# Side-chain choices in a minibinder for prophage P2a protein 54

The target is prophage P2a protein 54, from Bacilli: MSFDLGKFLTEGLIDSVNNGLIPSDLATVYAGNYLVKSLITQAQVIQVSDAIVAYKAAQAEAAKQADSSLATQTEDTVH

The starting design is a 94-residue minibinder: SLEQLLKELQELLAFLKKDKGIFEENQQNVVNYIHRVFHILLHHSPTKAYKEKKKSLLKAFDAFGKLMVSKFDALIADAKKKIKEAEEAIAASN

Predicted complex (target, then binder):
Amino acid sequence: MSFDLGKFLTEGLIDSVNNGLIPSDLATVYAGNYLVKSLITQAQVIQVSDAIVAYKAAQAEAAKQADSSLATQTEDTVH
Amino acid sequence: SLEQLLKELQELLAFLKKDKGIFEENQQNVVNYIHRVFHILLHHSPTKAYKEKKKSLLKAFDAFGKLMVSKFDALIADAKKKIKEAEEAIAASN
């Protein structure tokens, strides 16, 4: 039985971005810091970056649909 | 074997405690980094936007830190429970 700290941190960052707990700026800072400290790998930084890109694309699509429906009570896109 | 399972659980608990400490130390380092960056930014350009961005980042940072500590504590508690169960099973088999 083993514990993978790098996987745990990577998944925690991605979940936090997807749930709007932290803004993408902060997730990027965390990933960079973890990489410098050798807590995660470059591949895991890419996983976080890919998750941020996907999150931002989903937020942009939601904003387009909200504009079409005239609904304006969406949350801030910075999450 | 139960004895091997107990040994593996004890090793897992030790890794979890050590890694929680690594996480907490790193959390403080990132907080310090945010303070240093915004010290420079606010010294050069003391705008409301920068002050509010600093506050927002620190709040989100604290929220993430608390979430991750809660996840570590849940894993540690589970490992301790399983160690106790394994110890009782070994005692019952002797």

The site is largely nonpolar. The binder's first helix runs past the target's Met1, Phe3, Leu5 and Leu9, then forms hydrogen bonds to its Tyr30 and Asn33. The second helix covers a surface stretching from the target's Phe3 and Phe8 to its Leu21, Ile22 and Leu26.

Every structure and binding outcome described here is computed rather than measured. Each variant is built on, and compared with, the best design so far, called the baseline. Swaps always refer to binder residues.

## The surface around the target's Phe3, Phe8 and Leu9

When Leu9Ile + Phe72Ala is introduced into the starting design, predicted binding declines. In the baseline, binder Leu9 touches target Met1, and binder Phe72 lies against target Phe3 and Phe8. The variant cannot be placed reliably on the target. Alanine probably leaves those rings poorly covered, although the branched isoleucine may also contribute.

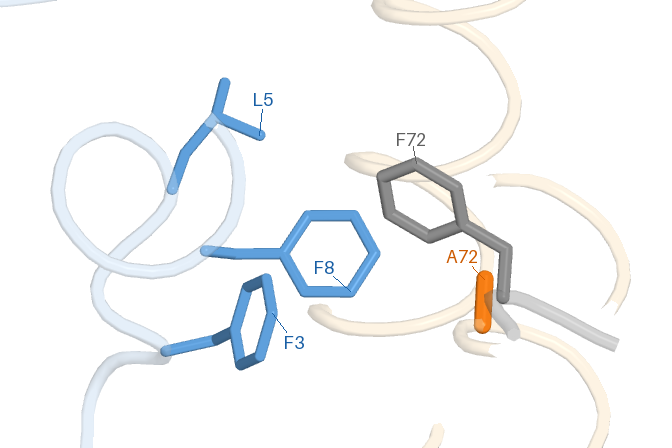
Phe72Ala is shown beside target Phe3, Leu5 and Phe8, with the old side chain gray, the new one orange and target residues blue. Here and below, any dashes link polar atoms that lie close in one sampled model; some don't hold up in repeat predictions, and the text doesn't count them.

With Phe23Asn + Ala63Ile in place, predicted binding falls sharply. Binder Phe23 normally meets target Leu9, while binder Ala63 sits against target Leu21. The new contacts are uncertain, but asparagine would offer less nonpolar surface, and isoleucine may crowd a space suited to a methyl group.

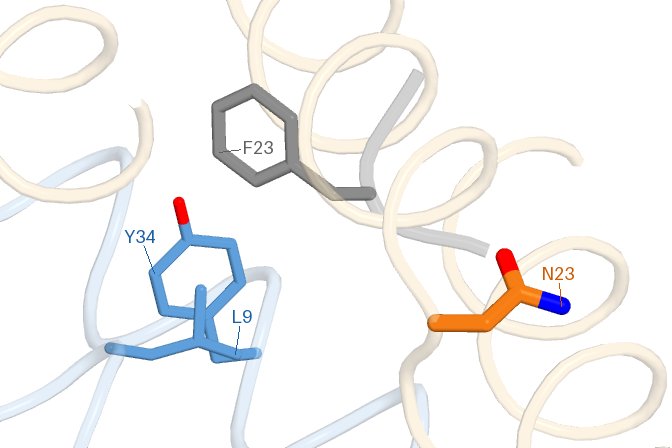
Phe23Asn is overlaid on the baseline pose near target Leu9 and Tyr34.

If Asp19Gly + Phe72Asp is made, the binder is expected to bind far worse. Binder Asp19 rests on target Phe3 and Leu5, adjoining the patch under binder Phe72. No dependable arrangement emerges for the variant. Glycine removes a side chain and may loosen the first helix, while aspartate at 72 would bring a charge against aromatic rings.

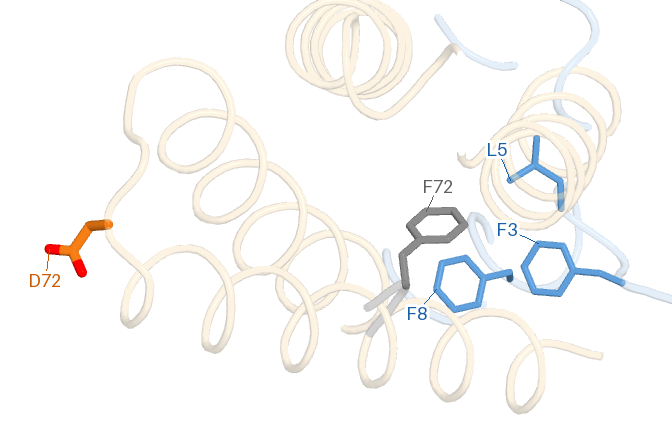
Phe72Asp is overlaid on the baseline pose beside target Phe3, Leu5 and Phe8.

When Phe15Lys + Phe72Leu is introduced, predicted binding improves greatly. Binder Phe15 has no steady partner, whereas Lys15 lies against target Phe3, presumably using the hydrocarbon part of its side chain. Binder Leu72 keeps the contacts with target Phe3 and Phe8. Elsewhere, binder Leu12 gains target Ser2, and binder Leu75 loses target Phe8.

Leucine may fit beside the rings more easily while remaining nonpolar, and lysine may suit a partly exposed edge, but their effects cannot be separated. Both swaps are carried forward in the new baseline.

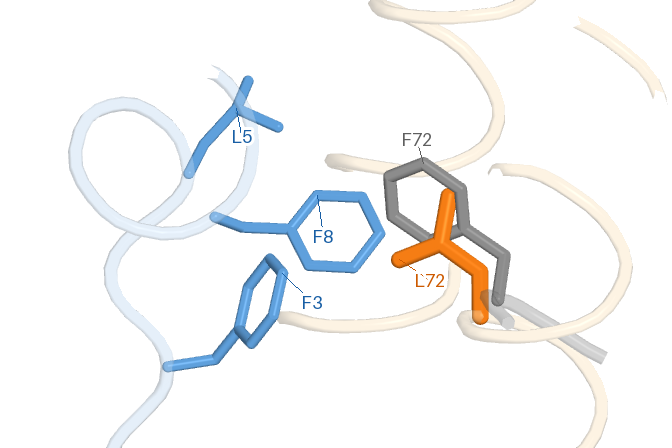
Phe72Leu is shown with target Phe3, Leu5 and Phe8.

## The pocket near the target's Tyr30 and its flanks

With Leu12Asn + Phe64Thr in place, modelled binding falls steeply. Binder Phe64, on the second helix, occupies a pocket formed by target Gly12, Leu13, Ser16, Ile22 and Tyr30. Binder Leu12 covers target Met1, Ser2 and Phe3. The variant's position is unresolved, but both replacements are more polar and probably give up hydrophobic packing.

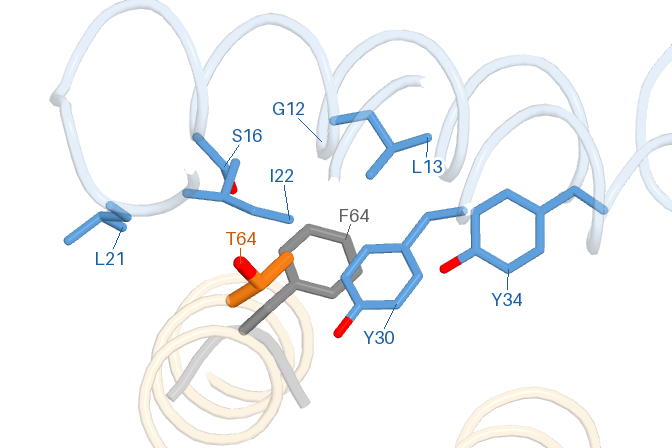
Phe64Thr is shown among target Leu13, Ser16, Ile22 and Tyr30.

If Leu72Tyr + Leu75Tyr is made, the binder is predicted to bind much worse. Both leucines touch target Phe3 in the baseline, and Leu72 also meets target Phe8. Without a trustworthy model of the new complex, the likely explanation is that two hydroxyl-bearing rings are too bulky or too polar for this patch.

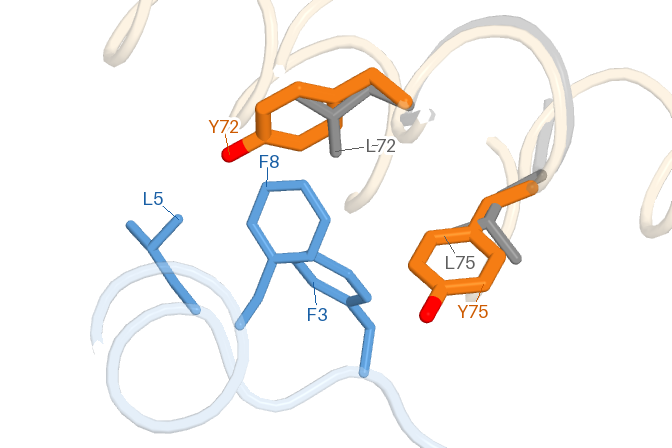
Leu72Tyr + Leu75Tyr is shown beside target Phe3, Leu5 and Phe8.

When Leu16Val + Phe64Gln is introduced, computed binding declines. Binder Val16 retains leucine's contact with target Phe3. Binder Gln64 still touches target Ile22 and Tyr30 and forms a hydrogen bond to target Ser16, but loses target Gly12 and Leu13. The new bond apparently does not repay the lost packing, though the shorter valine may share the cost.

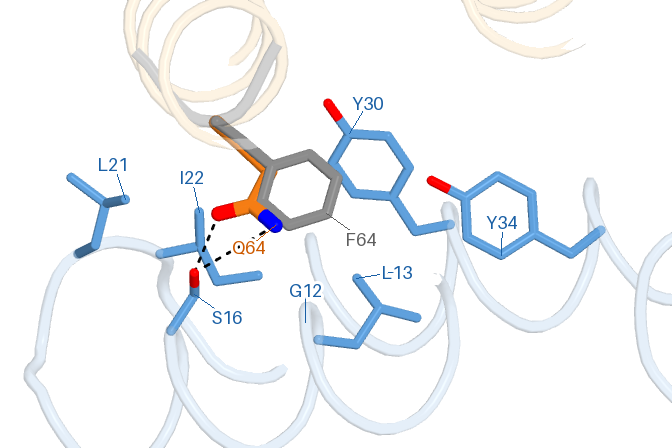
Phe64Gln is shown with target Gly12, Leu13, Ser16, Ile22 and Tyr30.

With Phe64Leu + Lys71Ile in place, predicted binding drops a long way. Binder Lys71 ordinarily lies along target Phe8, and neither new side chain can be located with confidence. Leucine keeps position 64 nonpolar but may underfill the pocket, while isoleucine lacks lysine's reach and flexibility.

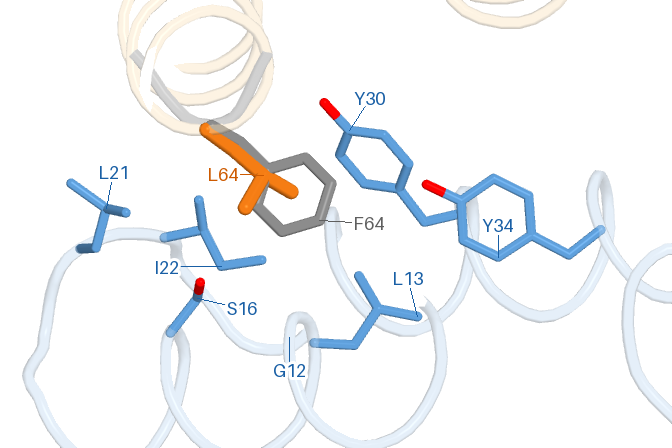
Phe64Leu is shown among target Leu13, Ser16, Ile22 and Tyr30.

If Val30Arg + Phe64Lys is made, binding is expected to be far weaker. Binder Val30 only grazes target Asn33, whereas binder Phe64 fills the pocket. The variant has no well-defined placement. Burying lysine's charge is a plausible penalty, and the long arginine could add crowding.

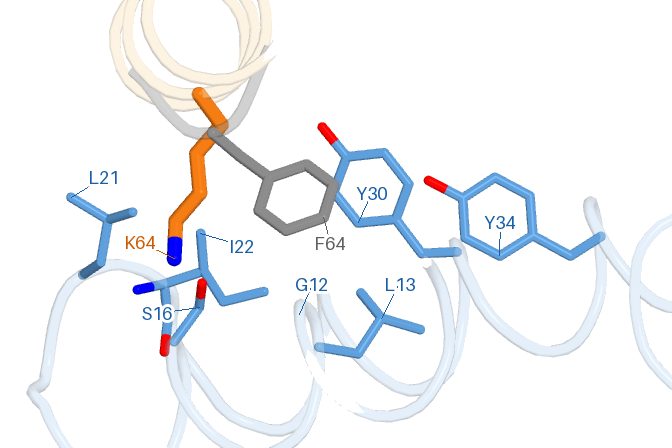
Phe64Lys is overlaid on the baseline pose near target Leu13, Ile22 and Tyr30.

## The contacts with the target's Leu5 and Leu9

When Asp19Leu + Phe23Asp is introduced, predicted binding declines severely. In the baseline, binder Asp19 meets target Phe3 and Leu5, and binder Phe23 meets target Leu9. The swaps effectively move a negative charge one turn along the helix. The resulting contacts are unknown, but a carboxylate probably makes a poor partner for that leucine.

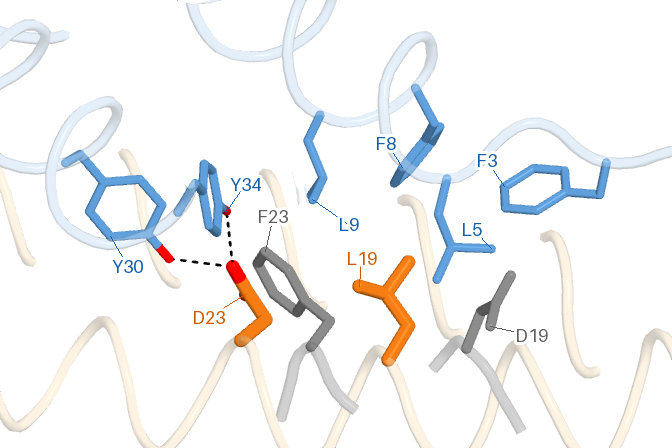
Asp19Leu + Phe23Asp is shown with target Phe3, Leu5 and Leu9.

With Phe23Asp + Asn26Trp in place, modelled binding falls sharply. Binder Asn26 normally forms a hydrogen bond to target Asn33 and touches target Leu39. No convincing complex results. Tryptophan may be too large to preserve that bond, and aspartate again replaces the ring facing target Leu9.

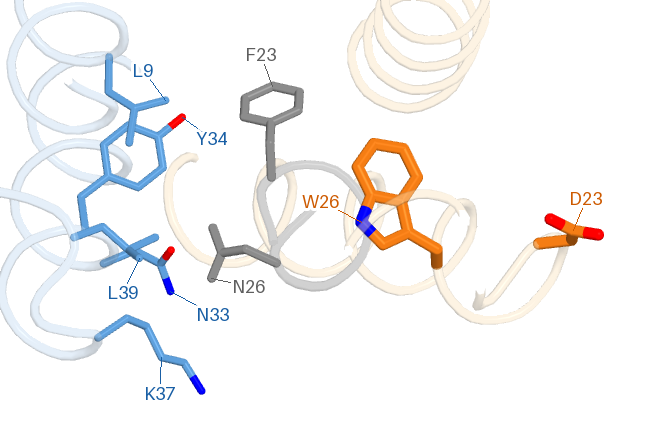
Phe23Asp + Asn26Trp is overlaid on the baseline pose near target Leu9, Asn33 and Leu39.

If Asp19Leu + Ile22Leu is made, the binder is predicted to bind far worse. Binder Ile22 touches target Leu5 and Leu39, and binder Asp19 shares the Leu5 contact. Leucine seems chemically reasonable at both positions, yet the variant cannot be positioned reliably. The baseline contacts do not explain so large a loss.

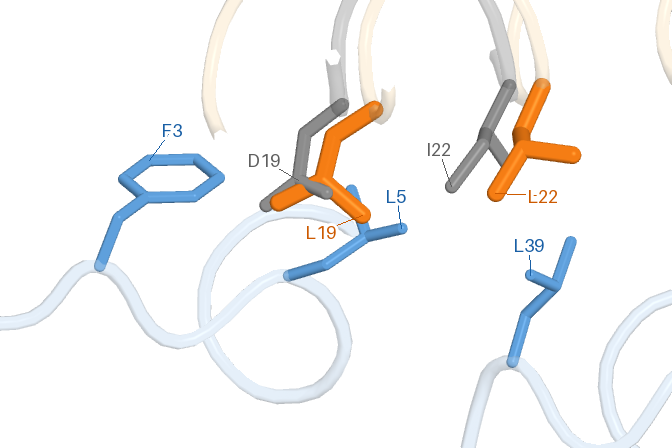
Asp19Leu + Ile22Leu is shown beside target Phe3, Leu5 and Leu39.

When Asp19Val + Met68Phe is introduced, computed binding declines steeply. The flexible binder Met68 fits against target Phe8, Leu9 and Gly12. The new geometry is uncertain, but a rigid ring may not follow that surface. Valine also removes the aspartate beside target Phe3 and Leu5, so either swap could be responsible.

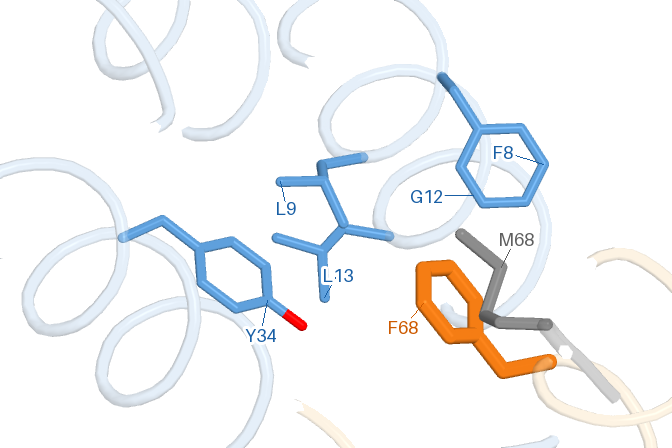
Met68Phe is shown with target Phe8, Leu9 and Gly12.

## The target's helical face and neighboring loops

With Phe64Trp + Leu72Gln in place, predicted binding falls greatly. The baseline residues cover the pocket and the target's Phe3 and Phe8, respectively, while their replacements have no reliable contacts to inspect. Tryptophan may overfill the pocket despite being aromatic, and glutamine would put a polar amide against the two rings.

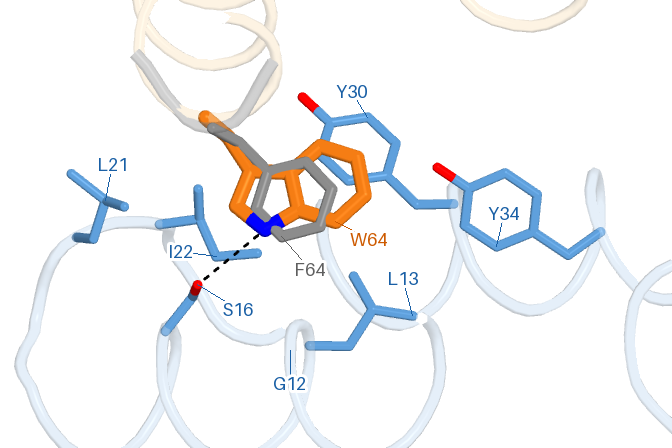
Phe64Trp is shown among target Gly12, Leu13, Ile22 and Tyr30.

If Lys15Met + Phe64Glu is made, the binder is expected to bind much more weakly. Its placement is again unresolved. Methionine could in principle preserve lysine's contact with target Phe3, so a charge near target Leu13 and Ile22 is the likelier difficulty, though the pair does not isolate it.

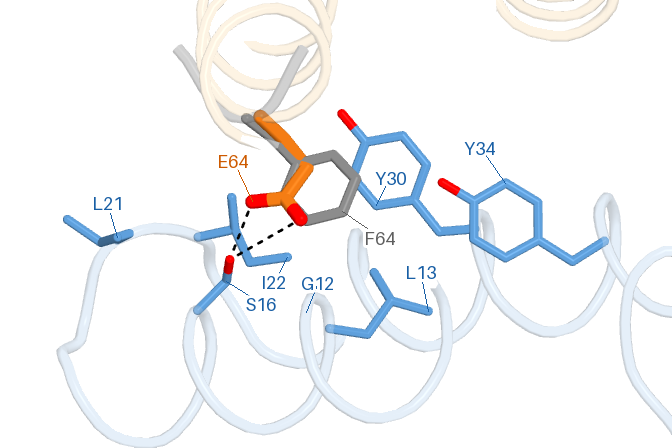
Phe64Glu is shown with target Leu13, Ser16, Ile22 and Tyr30.

When Ile22Phe + Asn26Gln is introduced, predicted binding improves. Binder Phe22 keeps the contact with target Leu5 but gives up target Leu39. Binder Gln26 preserves the hydrogen bond to target Asn33 and the contact with target Leu39, and also reaches target Tyr34 and Lys37. Farther away, binder Lys53 gains a salt bridge to target Asp25, while binder Phe61 loses its packing against target Tyr30.

Glutamine's extra methylene plausibly extends the packing without sacrificing the amide, although the gain belongs to the pair. Both swaps are kept.

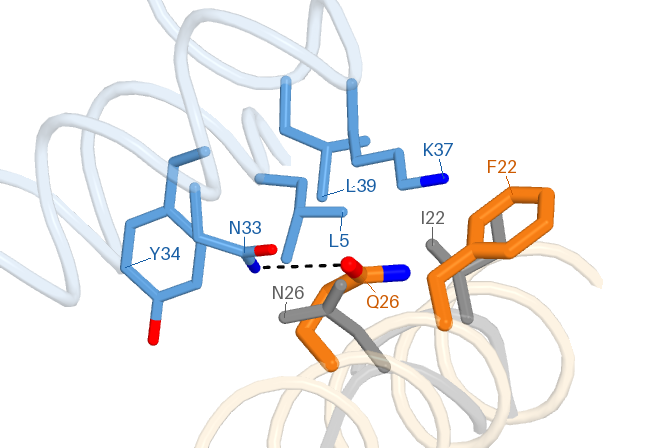
Ile22Phe + Asn26Gln is shown beside target Leu5, Asn33, Tyr34, Lys37 and Leu39.

## The interface as a whole

The best design carries Phe15Lys + Ile22Phe + Asn26Gln + Phe72Leu. Its interface is modelled with confidence, and it is predicted to bind far better than the start.

Its sequence is: SLEQLLKELQELLAKLKKDKGFFEEQQQNVVNYIHRVFHILLHHSPTKAYKEKKKSLLKAFDAFGKLMVSKLDALIADAKKKIKEAEEAIAASN

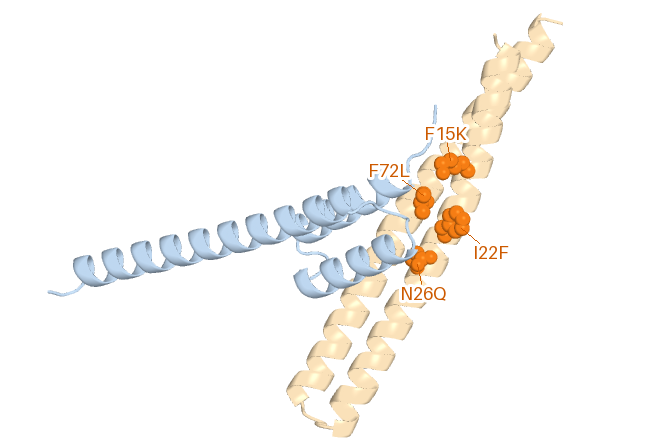
The final complex shows the target in pale blue and the binder in pale orange, with side chains that differ from the start as orange spheres.

The predictions favor a closely fitted nonpolar center, with the caution that every preference is inferred from paired swaps. On the binder, this means Phe64 in the pocket beside target Tyr30, Met68 over target Phe8 and Gly12, Phe23 against target Leu9, and a small Ala63 next to target Leu21. Around the target's N-terminal segment and Phe8, they favor binder leucines at 9, 12, 16, 72 and 75, together with Lys15, Asp19, Phe22 and Lys71. At the polar margin, binder Gln26 and Gln27 supply hydrogen bonds to target Asn33 and Tyr30, and binder Lys53 pairs with target Asp25.

The predictions disfavor charged or polar side chains at binder positions 23, 64 and 72, and added bulk at 63, 68 and 75. Hydrophobicity alone appears insufficient: every variant that replaces binder Phe64 or Asp19 is predicted to bind worse, even when the replacement is nonpolar.